The target is the chemotaxis protein CheX from Verrucomicrobiales.

Target sequence: MSENDNNVGKIDEDIVRFFIWAVWNFFQKQSPIEPTVDPPYLFDRFKHDEYTGIIGVSGSQKGAVYFTMGKDMLDHIINTNYGKNIDPNTTEEDREHLRTDFAGEMANTVSGNVRNYLGEDFLISVPVVVKAGKTPLILPNKVTGIVFPIEWDGHRSHLVVALENSQLPDNDEFIMS

Starting binder: MRRPVVSKFFSEEERRELLRLWERAFTEPGGLRRFLEALFRYADENLPSEEEAERVAREYDWR

Co-folded model of the target and the binder:
């Protein structure tokens, strides 16, 4: 691990960069329309949207990755991928299954793309998909999350990266490079 | 779309600086580092109470 040039106060700039690149790669494989990543912000808890894909992270990093979005976003991206091949007789139950599968695949693909940059010691779990209740997402062990707002083709989603090695520094040194 | 939750605790001057730094994050050497340094500094300087953080989290609108 490069200790100082990419770790602004214990948050690894490269990890942030890799997640942004992973998001760009994921959406560009869906269509020629590029996503926009708005300025990230910090939060340690938040109410998640209608669907959230969750990936546990272990090994060289520890924590979780969340990709949260609404039903309309999922329907749009699914139609973009499969629009001409979707059976018009598809039930709402079948549609819901597609939504949950795709939400998990989004979280898995973004995290897997980051693993390609960080190496085999960045271990990711099988995705878990949760639907919105009214309960906020609670990040593990009071880890401060970095939230990336994403705009794609008129639809908004959020990637939340809650890794222990990406948190605010404990020391007072602000000039590390 | 221009109202991230954390920015609610930052001054208007701090929010403008973060936007300026973000605009340069990927076009200038060291740009992303400077953005992250500012983001974490402002967050530390503007840390809300636990009760304030819970209220904002419950009221946060992803729209």
């Amino acid at each position: 691990m490069s200790e100082n040039d990419n770790n602004v106060g214990k948050i690894d700039e490269d990890i942030v960069r890799f997640f942004i690149w992973a998001v760009w790669n994921f959406f560009q494989k869906q269509s020629p329309i590029e996503p926009t990543v708005d300025p990230p912000y910090l939060f340690d808890r938040f109410k998640h949207d209608e669907y959230t894909g969750i990936i546990g992270v272990s090994g060289s990093q520890k924590g979780a990755v969340y990709f949260t979005m609404g039903k309309d976003m999922l329907d749009h991206i699914i139609n973009t991928n499969y629009g001409k091949n979707i059976d018009p007789n598809t039930t709402e139950e079948d549609r819901e299954h597609l939504r949950t599968d795709f939400a998990g695949e989004m979280a898995n693909t973004v995290s897997g793309n980051v693993r390609n940059y960080l190496g085999e010691d960045f271990l990711i779990s099988v995705p878990v998909v949760v639907k919105a209740g009214k309960t906020p997402l609670i990040l593990p062990n009071k880890v401060t999350g970095i939230v990336f707002p994403i705009e794609w083709d008129g639809h908004r989603s959020h990637l939340v990266v809650a890794l222990e090695n990406s948190q605010l520094p404990d020391n007072d040194e602000f000039i590390m490079s | 779309m221009r109202r991230p939750v954390v920015s609610k605790f930052f001054s208007e001057e701090e929010r403008r600086e973060l936007l300026r730094l973000w605009e340069r994050a990927f076009t200038e050497p060291g740009g992303l580092r400077r953005f992250l340094e500012a983001l974490f500094r402002y967050a530390d300087e503007n840390l809300p109470s636990e009760e304030e953080a819970e209220r904002v989290a419950r009221e946060y609108d992803w729209r």

All structures and effects on binding described here are computed estimates, and none has been tested experimentally.

## Binder positions 53 and 60

Do Ala53→Gln and Tyr60→Leu disrupt the binder's predicted association with the target? Yes, severely. In the starting design, our first baseline, Ala53 only grazes the target's Arg45, while Tyr60 rests against the target's Tyr41 and hydrogen-bonds to it. Leucine cannot make that bond, which may matter, but the variant has no reliable modeled pose to check.

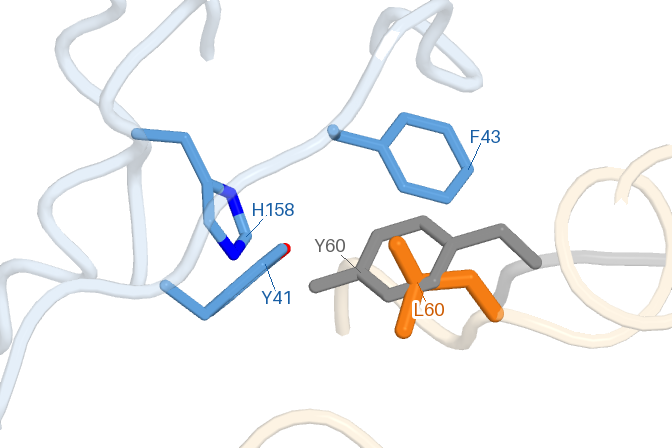
Tyr60→Leu near the target's Tyr41, Phe43 and His158, with the old side chain gray, the new one orange and target residues blue. Only one of the repeated predictions is pictured each time, with dashes for its possible hydrogen bonds; the description keeps to bonds found in a majority of the models.

## Binder positions 35, 40 and 54

Would you expect Phe35→Arg, Phe40→Tyr and Glu54→Leu to push affinity up or down? Down, and far down, the prediction says. In the baseline, Phe35 covers the target's Pro39 and Pro40, Phe40 meets its Ile11 and Leu42, and Glu54 forms a salt bridge with its Arg45. The mutations bring polar groups to greasy contacts and remove the bridging charge. Any of these could explain why no convincing pose emerges.

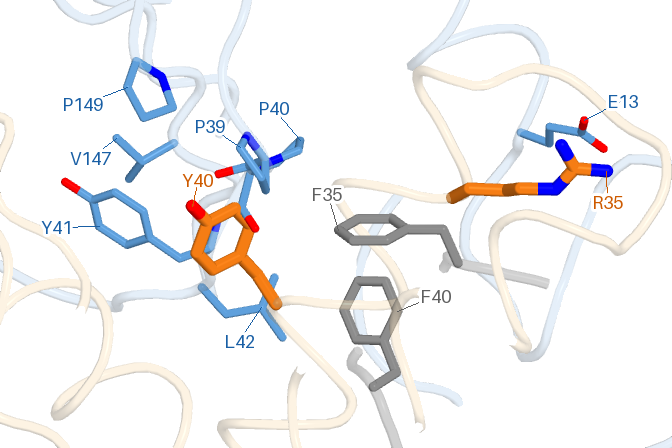
Phe40→Tyr and Phe35→Arg laid onto the baseline pose, near the target's Pro39, Pro40 and Leu42.

## Binder positions 6, 8 and 25

Are Val6→Pro, Lys8→Glu and Ala25→Val bad news for binding? Yes, predicted binding suffers. Of these residues, only Val6 has steady contacts in the baseline, with the target's Leu42 and Phe43. Proline might bend this loop unfavorably, though the variant's placement is too uncertain to tell.

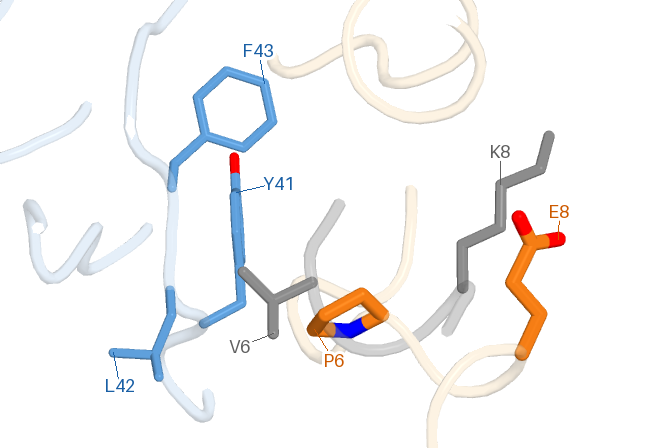
Val6→Pro and Lys8→Glu with the target's Tyr41, Leu42 and Phe43.

## Binder positions 6, 39 and 57

Up, down or flat: where do Val6→Asp, Leu39→Phe and Ala57→Phe take predicted binding? Up, and this variant becomes the baseline.

Leu39 touches the target's Tyr41 and Leu42, and Phe39 extends that contact to Pro40 and Ile146. Ala57 meets the target's Phe43 and Arg45, and Phe57 also reaches Phe46 and Lys47. Position 6 trades the target's Leu42 and Phe43 for Tyr41. The larger rings plausibly bury more surface, though the three mutations share the credit.

The whole pose shifts too. Among other changes, the binder's Trp22 gains the target's Phe148 and its Tyr60 hydrogen-bonds to the target's His158, while its Trp62 loses a hydrogen bond to the backbone of the target's Lys47.

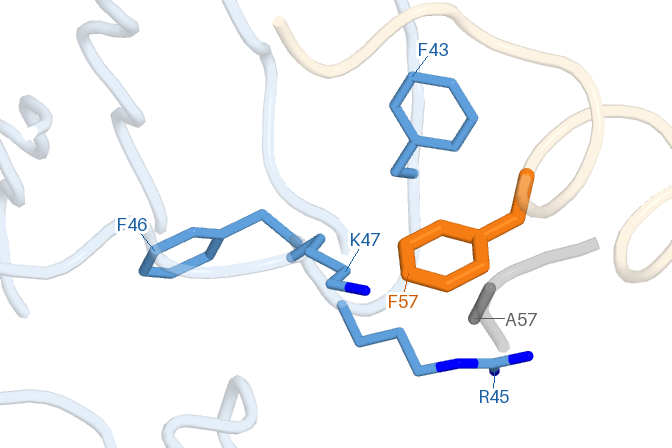
Ala57→Phe with the target's Phe43, Arg45, Phe46 and Lys47.

## Binder positions 32 and 37

Do Leu32→Val and Glu37→Pro sacrifice binding strength? Yes, the predicted loss is large, and the binder has no dependable pose. Leu32 lies against Glu13, Val16 and Arg17 on a target helix, which the shorter valine may struggle to reach. Glu37 has no steady contact, but it sits within the binder's second helix, where proline would break the backbone hydrogen bonding.

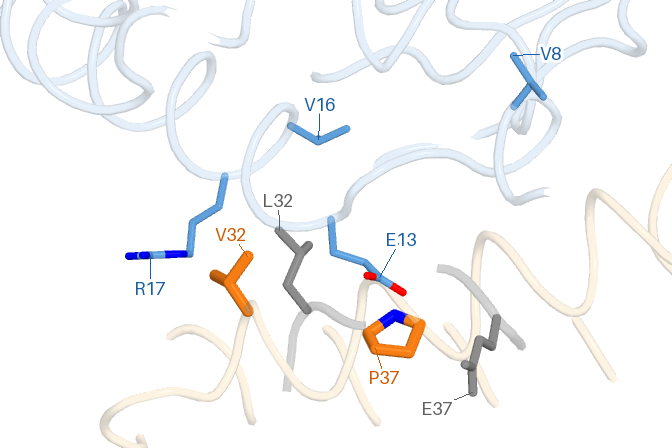
Leu32→Val and Glu37→Pro with the target's Val8, Glu13, Val16 and Arg17.

## Binder positions 4, 10 and 12

Does the variant with Pro4→Ile, Phe10→Val and Glu12→Pro show enhanced affinity over the baseline? No, predicted affinity is greatly diminished. None of the original residues holds a steady contact with the target in this baseline, and the variant cannot be placed reliably, so the contacts leave this result unexplained.

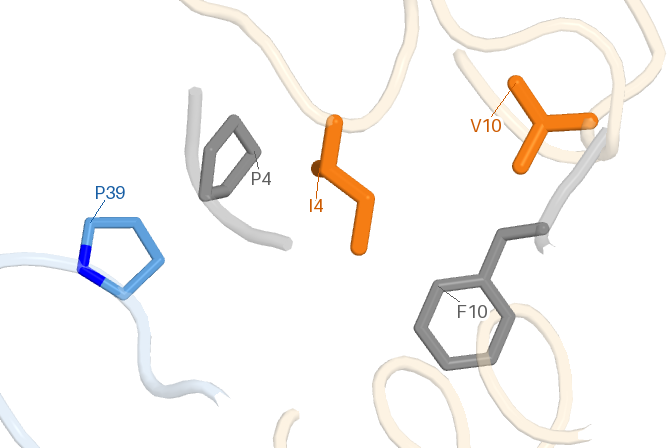
Pro4→Ile and Phe10→Val laid onto the baseline pose, with the target's Pro39.

## Binder positions 6 and 63

Do Asp6→Asn and Arg63→Gln disrupt association? Yes, modeled association is badly disrupted, leaving no trustworthy pose. Asp6 sits against the target's Tyr41, and Arg63 makes a salt bridge with the target's Asp49. Both mutations exchange a charge for a neutral amide. The lost bridge is a possible cause, but the two effects cannot be separated.

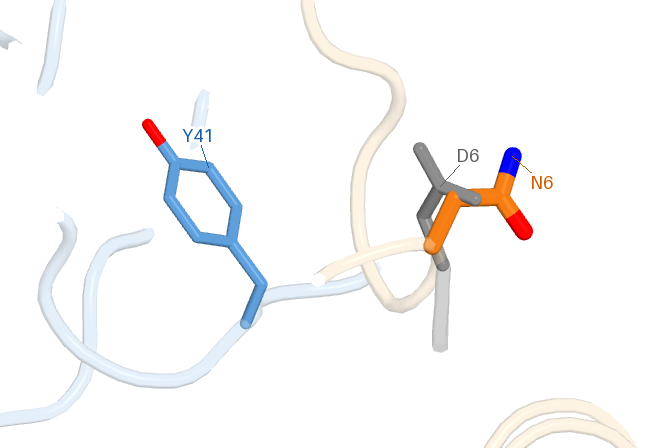
Asp6→Asn beside the target's Tyr41.

## Binder positions 36 and 57

Which way do you think Leu36→Ile and Phe57→Ala push affinity? Sharply down, by prediction, with the binder's position unresolved. Alanine gives up the ring that spans the target's Phe43, Arg45, Phe46 and Lys47. Leu36 touches the target's Glu13, and isoleucine, which branches nearer the backbone, may fit that helical site less well.

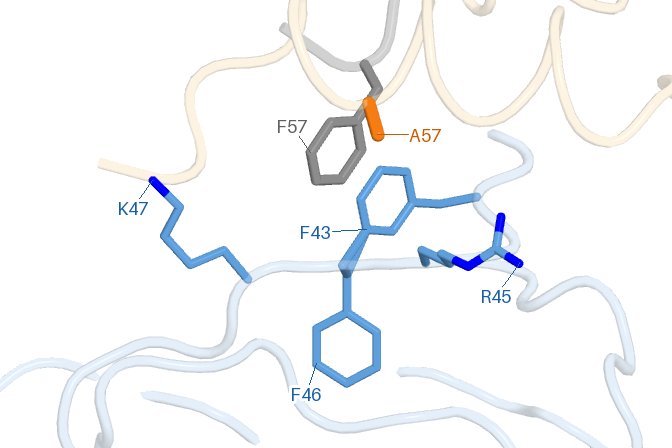
Phe57→Ala with the target's Phe43, Arg45, Phe46 and Lys47.

## Binder positions 44 and 60

Should we worry about Asp44→Gln and Tyr60→Lys? Yes, computed binding suffers heavily, and no clear pose remains. The binder's Asp44 has no steady partner on the target. Tyr60, however, nestles among the target's Tyr41, Phe43 and His158 and hydrogen-bonds to the histidine. A flexible, charged lysine is probably a poor substitute among these rings.

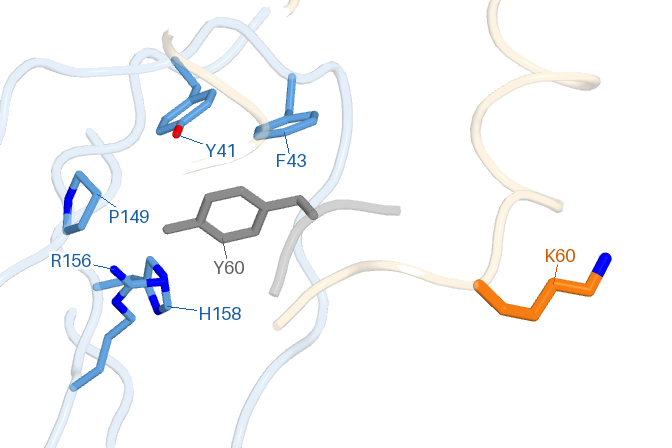
Tyr60→Lys laid onto the baseline pose, near the target's Tyr41, Phe43 and His158.

## Binder positions 7 and 56

Is predicted binding up, down or flat with Ser7→Tyr and Val56→Ala? Up, and both mutations enter the baseline.

Ser7 has no steady contact, whereas Tyr7 lies along the target's Pro39, Pro40 and Tyr41 and hydrogen-bonds to the backbone of Pro40. Aromatic rings stack well on prolines, so this looks a likely source of the gain, although it is not tested alone. Shrinking Val56 to alanine leaves only a faint contact with the target's Phe43. The pose shifts again, and the target's Ile146 now meets the binder's Phe40 instead of its Phe39.

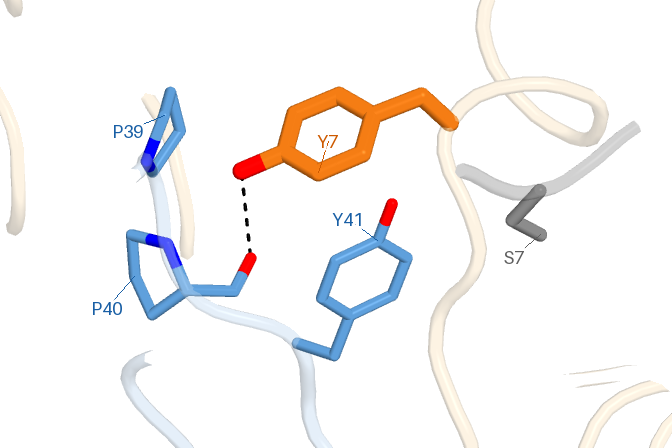
Ser7→Tyr with the target's Pro39, Pro40 and Tyr41.

## Binder positions 4 and 10

Do Pro4→Val and Phe10→Val cost binding strength? No, predicted strength improves, and this variant is the new baseline.

The local contacts hardly explain it. In the shifted pose Pro4 already touches the target's Phe43, as does Val4, and neither residue at position 10 has a steady contact. Elsewhere, the binder's Leu19, Leu36 and Phe39 regain the target's Pro39, Glu13 and Ile146, respectively, while its Phe40 loses the target's Gly9. Perhaps the altered loop lets the helices settle better. Phe10→Val also appeared in a much poorer variant, so its companions or the surrounding design evidently matter.

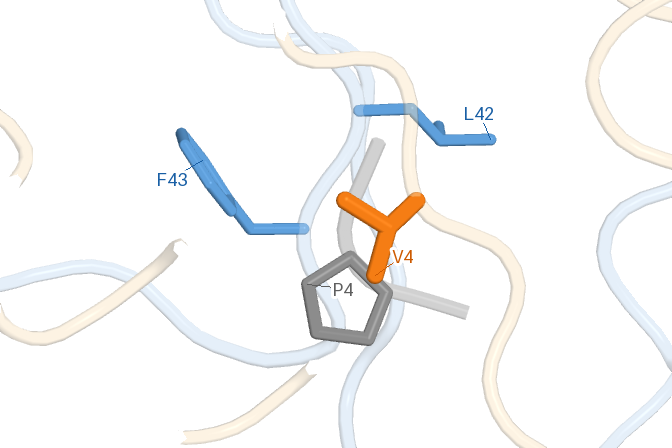
Pro4→Val with the target's Leu42 and Phe43.

## Binder positions 19, 32 and 60

Do Leu19→Ala, Leu32→Pro and Tyr60→Asn enhance affinity over the baseline? No, they greatly diminish it in the prediction, and the pose becomes uncertain. Alanine shortens the side chain that meets the target's Pro39. Proline replaces the leucine lying against the target's Glu13, Val16 and Arg17. Asparagine can hydrogen-bond, but it lacks the ring that fits among the target's Tyr41, Phe43 and His158. Any or all could contribute.

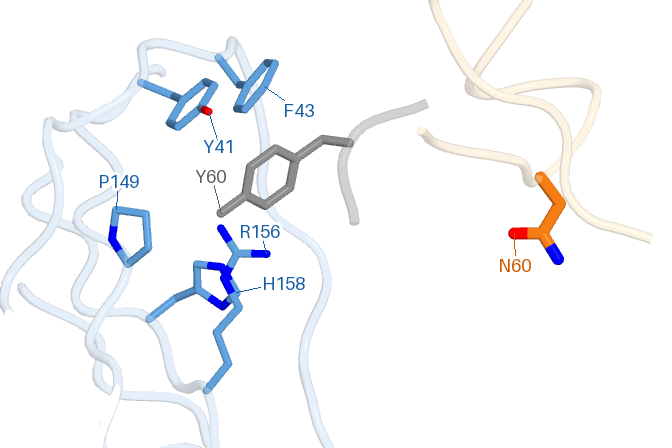
Tyr60→Asn laid onto the baseline pose, near the target's Tyr41, Phe43 and His158.

## Binder positions 2 and 63

Is association disrupted by Arg2→Lys and Arg63→Leu? Yes, strongly, according to the prediction. Lys2 keeps Arg2's salt bridge with the target's Asp44. Arg63 by now only brushes the target's Asp49 and Arg156, and Leu63 rests against Asp49, a poor partner for a greasy side chain. The binder's Asp61 also loses its salt bridge to the target's Arg156. These modest changes do not readily account for so large a drop.

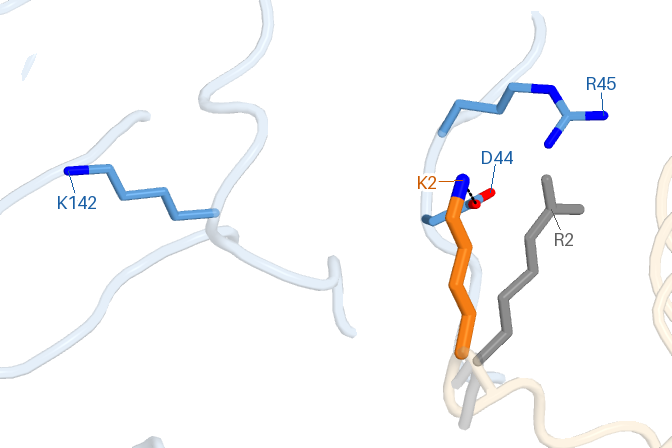
Arg2→Lys with the target's Asp44, Arg45 and Lys142.

## Binder positions 3 and 36

What is your guess for Arg3→Glu and Leu36→Ile, higher affinity or lower? Much lower, as modeled, with no credible pose. Arg3 skims the target's Leu42, Phe43 and Asp44, so reversing its charge could bring repulsion from the aspartate. Leu36→Ile again alters the contact with the target's Glu13. It has now appeared in two poor variants, though never alone.

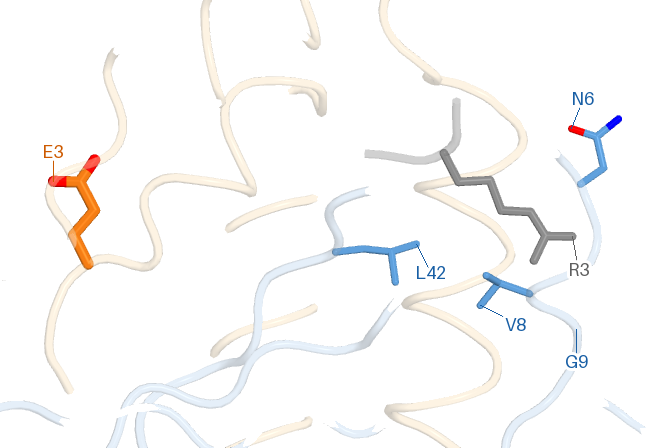
Arg3→Glu laid onto the baseline pose, with the target's Asn6, Val8, Gly9 and Leu42.

## Binder positions 2 and 39

Do Arg2→Tyr and Phe39→Ala spell trouble? Yes, predicted binding falls steeply. Tyr2 touches the target's Asp44 and Lys142 but cannot keep the salt bridge. Ala39 loses all of Phe39's steady contacts, with the target's Pro40, Tyr41, Leu42 and Ile146. The binder's Asp6 and Tyr7 also slip away from the target's Tyr41 and Pro40, respectively, suggesting that the ring may help seat its neighbors.

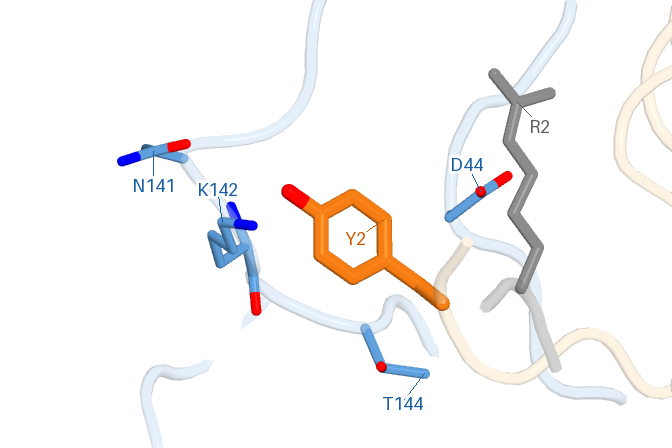
Arg2→Tyr, with the old binder laid onto the new pose, near the target's Asp44 and Lys142.

## Binder positions 5 and 33

Up, down or flat for Val5→Ser and Arg33→Lys? Predicted binding goes far down, and the binder has no settled placement. Val5 rests against the target's Leu42, and their backbones share a hydrogen bond. Serine could still make that bond but offers little hydrophobic surface to support it. Arg33 only just reaches the target's Glu13 and lysine keeps its charge, so position 5 is the likelier suspect.

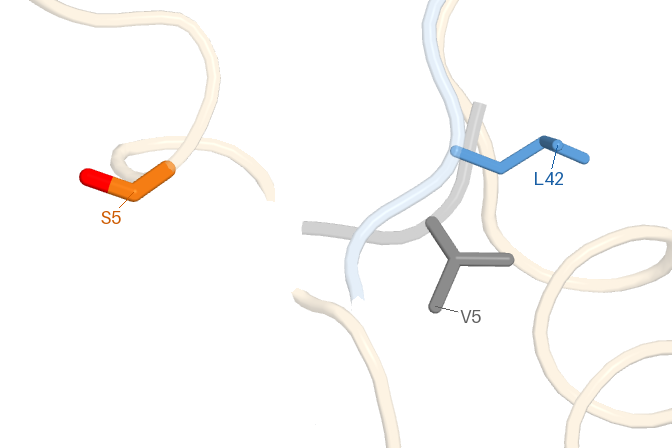
Val5→Ser laid onto the baseline pose, beside the target's Leu42.

## Binder positions 6, 30 and 39

Is binding strength sacrificed with Asp6→Val, Gly30→Asp and Phe39→Leu? Yes, a great deal of it, by prediction. Val6 touches the target's Leu42 instead of Tyr41, and position 30 has no steady contact either way. Leu39 keeps the target's Leu42 but loses Pro40, Tyr41 and Ile146. As in the variant with alanine at 39, the binder's Tyr7 stops resting on the target's Pro40, which again hints that this site favors a large ring.

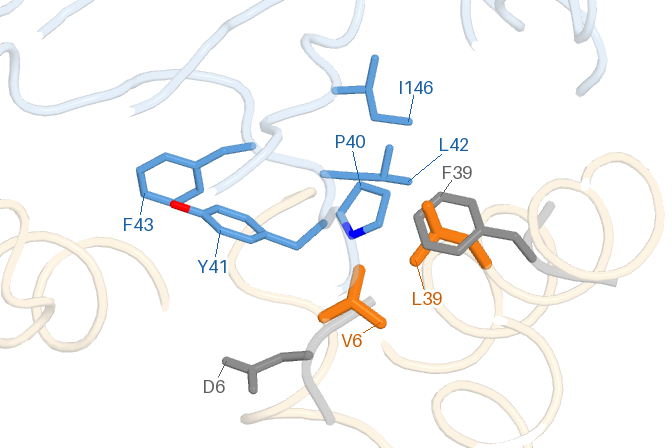
Phe39→Leu and Asp6→Val with the target's Pro40, Tyr41, Leu42 and Ile146.

## Binder positions 36 and 63

Do Leu36→Arg and Arg63→Glu improve on the baseline's affinity? No, the computed affinity is far weaker, and the pose is unreliable. Arginine might seem a good match for Leu36's neighbor, the target's Glu13, but it may be too long and polar for the site. Glu63 could also put a negative charge near the target's Asp49, where Arg63 has a slight contact.

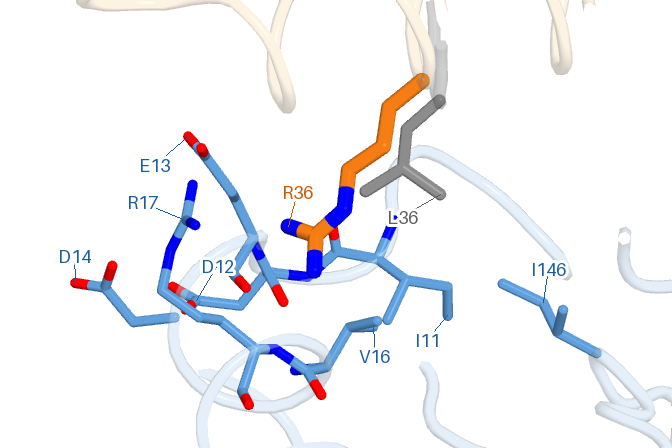
Leu36→Arg laid onto the baseline pose, near the target's Ile11, Glu13, Val16 and Arg17.

## Binder positions 5 and 12

Do Val5→Phe and Glu12→Pro disrupt association? No, predicted association is about the same, and the baseline stays. Phe5 keeps both the side-chain contact and the backbone hydrogen bond with the target's Leu42, suggesting room for hydrophobic residues of different sizes. Position 12 has no steady contact before or after, and proline may be tolerated because it falls near the start of the first helix. The binder's Asp61 loses its salt bridge to the target's Arg156 with no evident net cost.

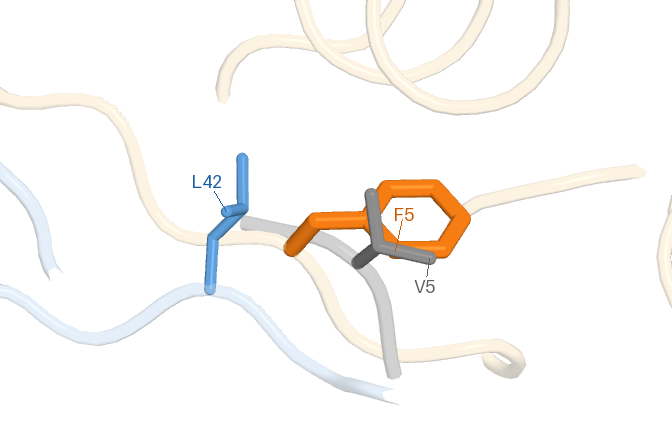
Val5→Phe beside the target's Leu42.

## What this target wants

The best design carries Pro4→Val, Val6→Asp, Ser7→Tyr, Phe10→Val, Leu39→Phe, Val56→Ala and Ala57→Phe. Its predicted binding is far better than that of the starting binder, and its interface is modeled with confidence.

Final binder: MRRVVDYKFVSEEERRELLRLWERAFTEPGGLRRFLEAFFRYADENLPSEEEAERAFREYDWR

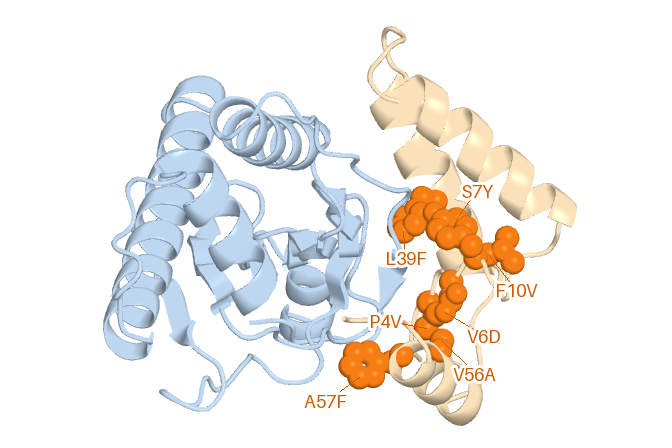
The whole final complex, with the target pale blue, the binder pale orange and side chains that differ from the start as orange spheres.

The predictions favor aromatic coverage of the target's stretch from Pro39 to Lys47. The binder's Tyr7, Trp22, Phe35 and Phe39 gather around its prolines, and the binder's Phe39 and Phe40 reach its Leu42 and Ile146. Further along, the binder's Phe57 and Trp62 cover the target's Phe43, Phe46 and Lys47, while Tyr60 offers both a ring and a hydrogen bond to the target's His158.

Around this core, the models favor a hydrophobic binder residue at position 5, pairing its backbone with the target's Leu42, and leucines at 32 and 36 against the target helix bearing Glu13. Charges complete the interface, with the binder's Arg2, Glu54 and Asp61 pairing with the target's Asp44, Arg45 and Arg156, respectively.

The predictions argue against shrinking the binder's rings at 39, 57 and 60, putting serine at 5, or placing proline in its second helix. Variants that replace Asp6, Leu36 or Arg63 also fare poorly. Every variant combines several mutations, so these are recurring patterns or plausible readings, and no single residue's contribution is established.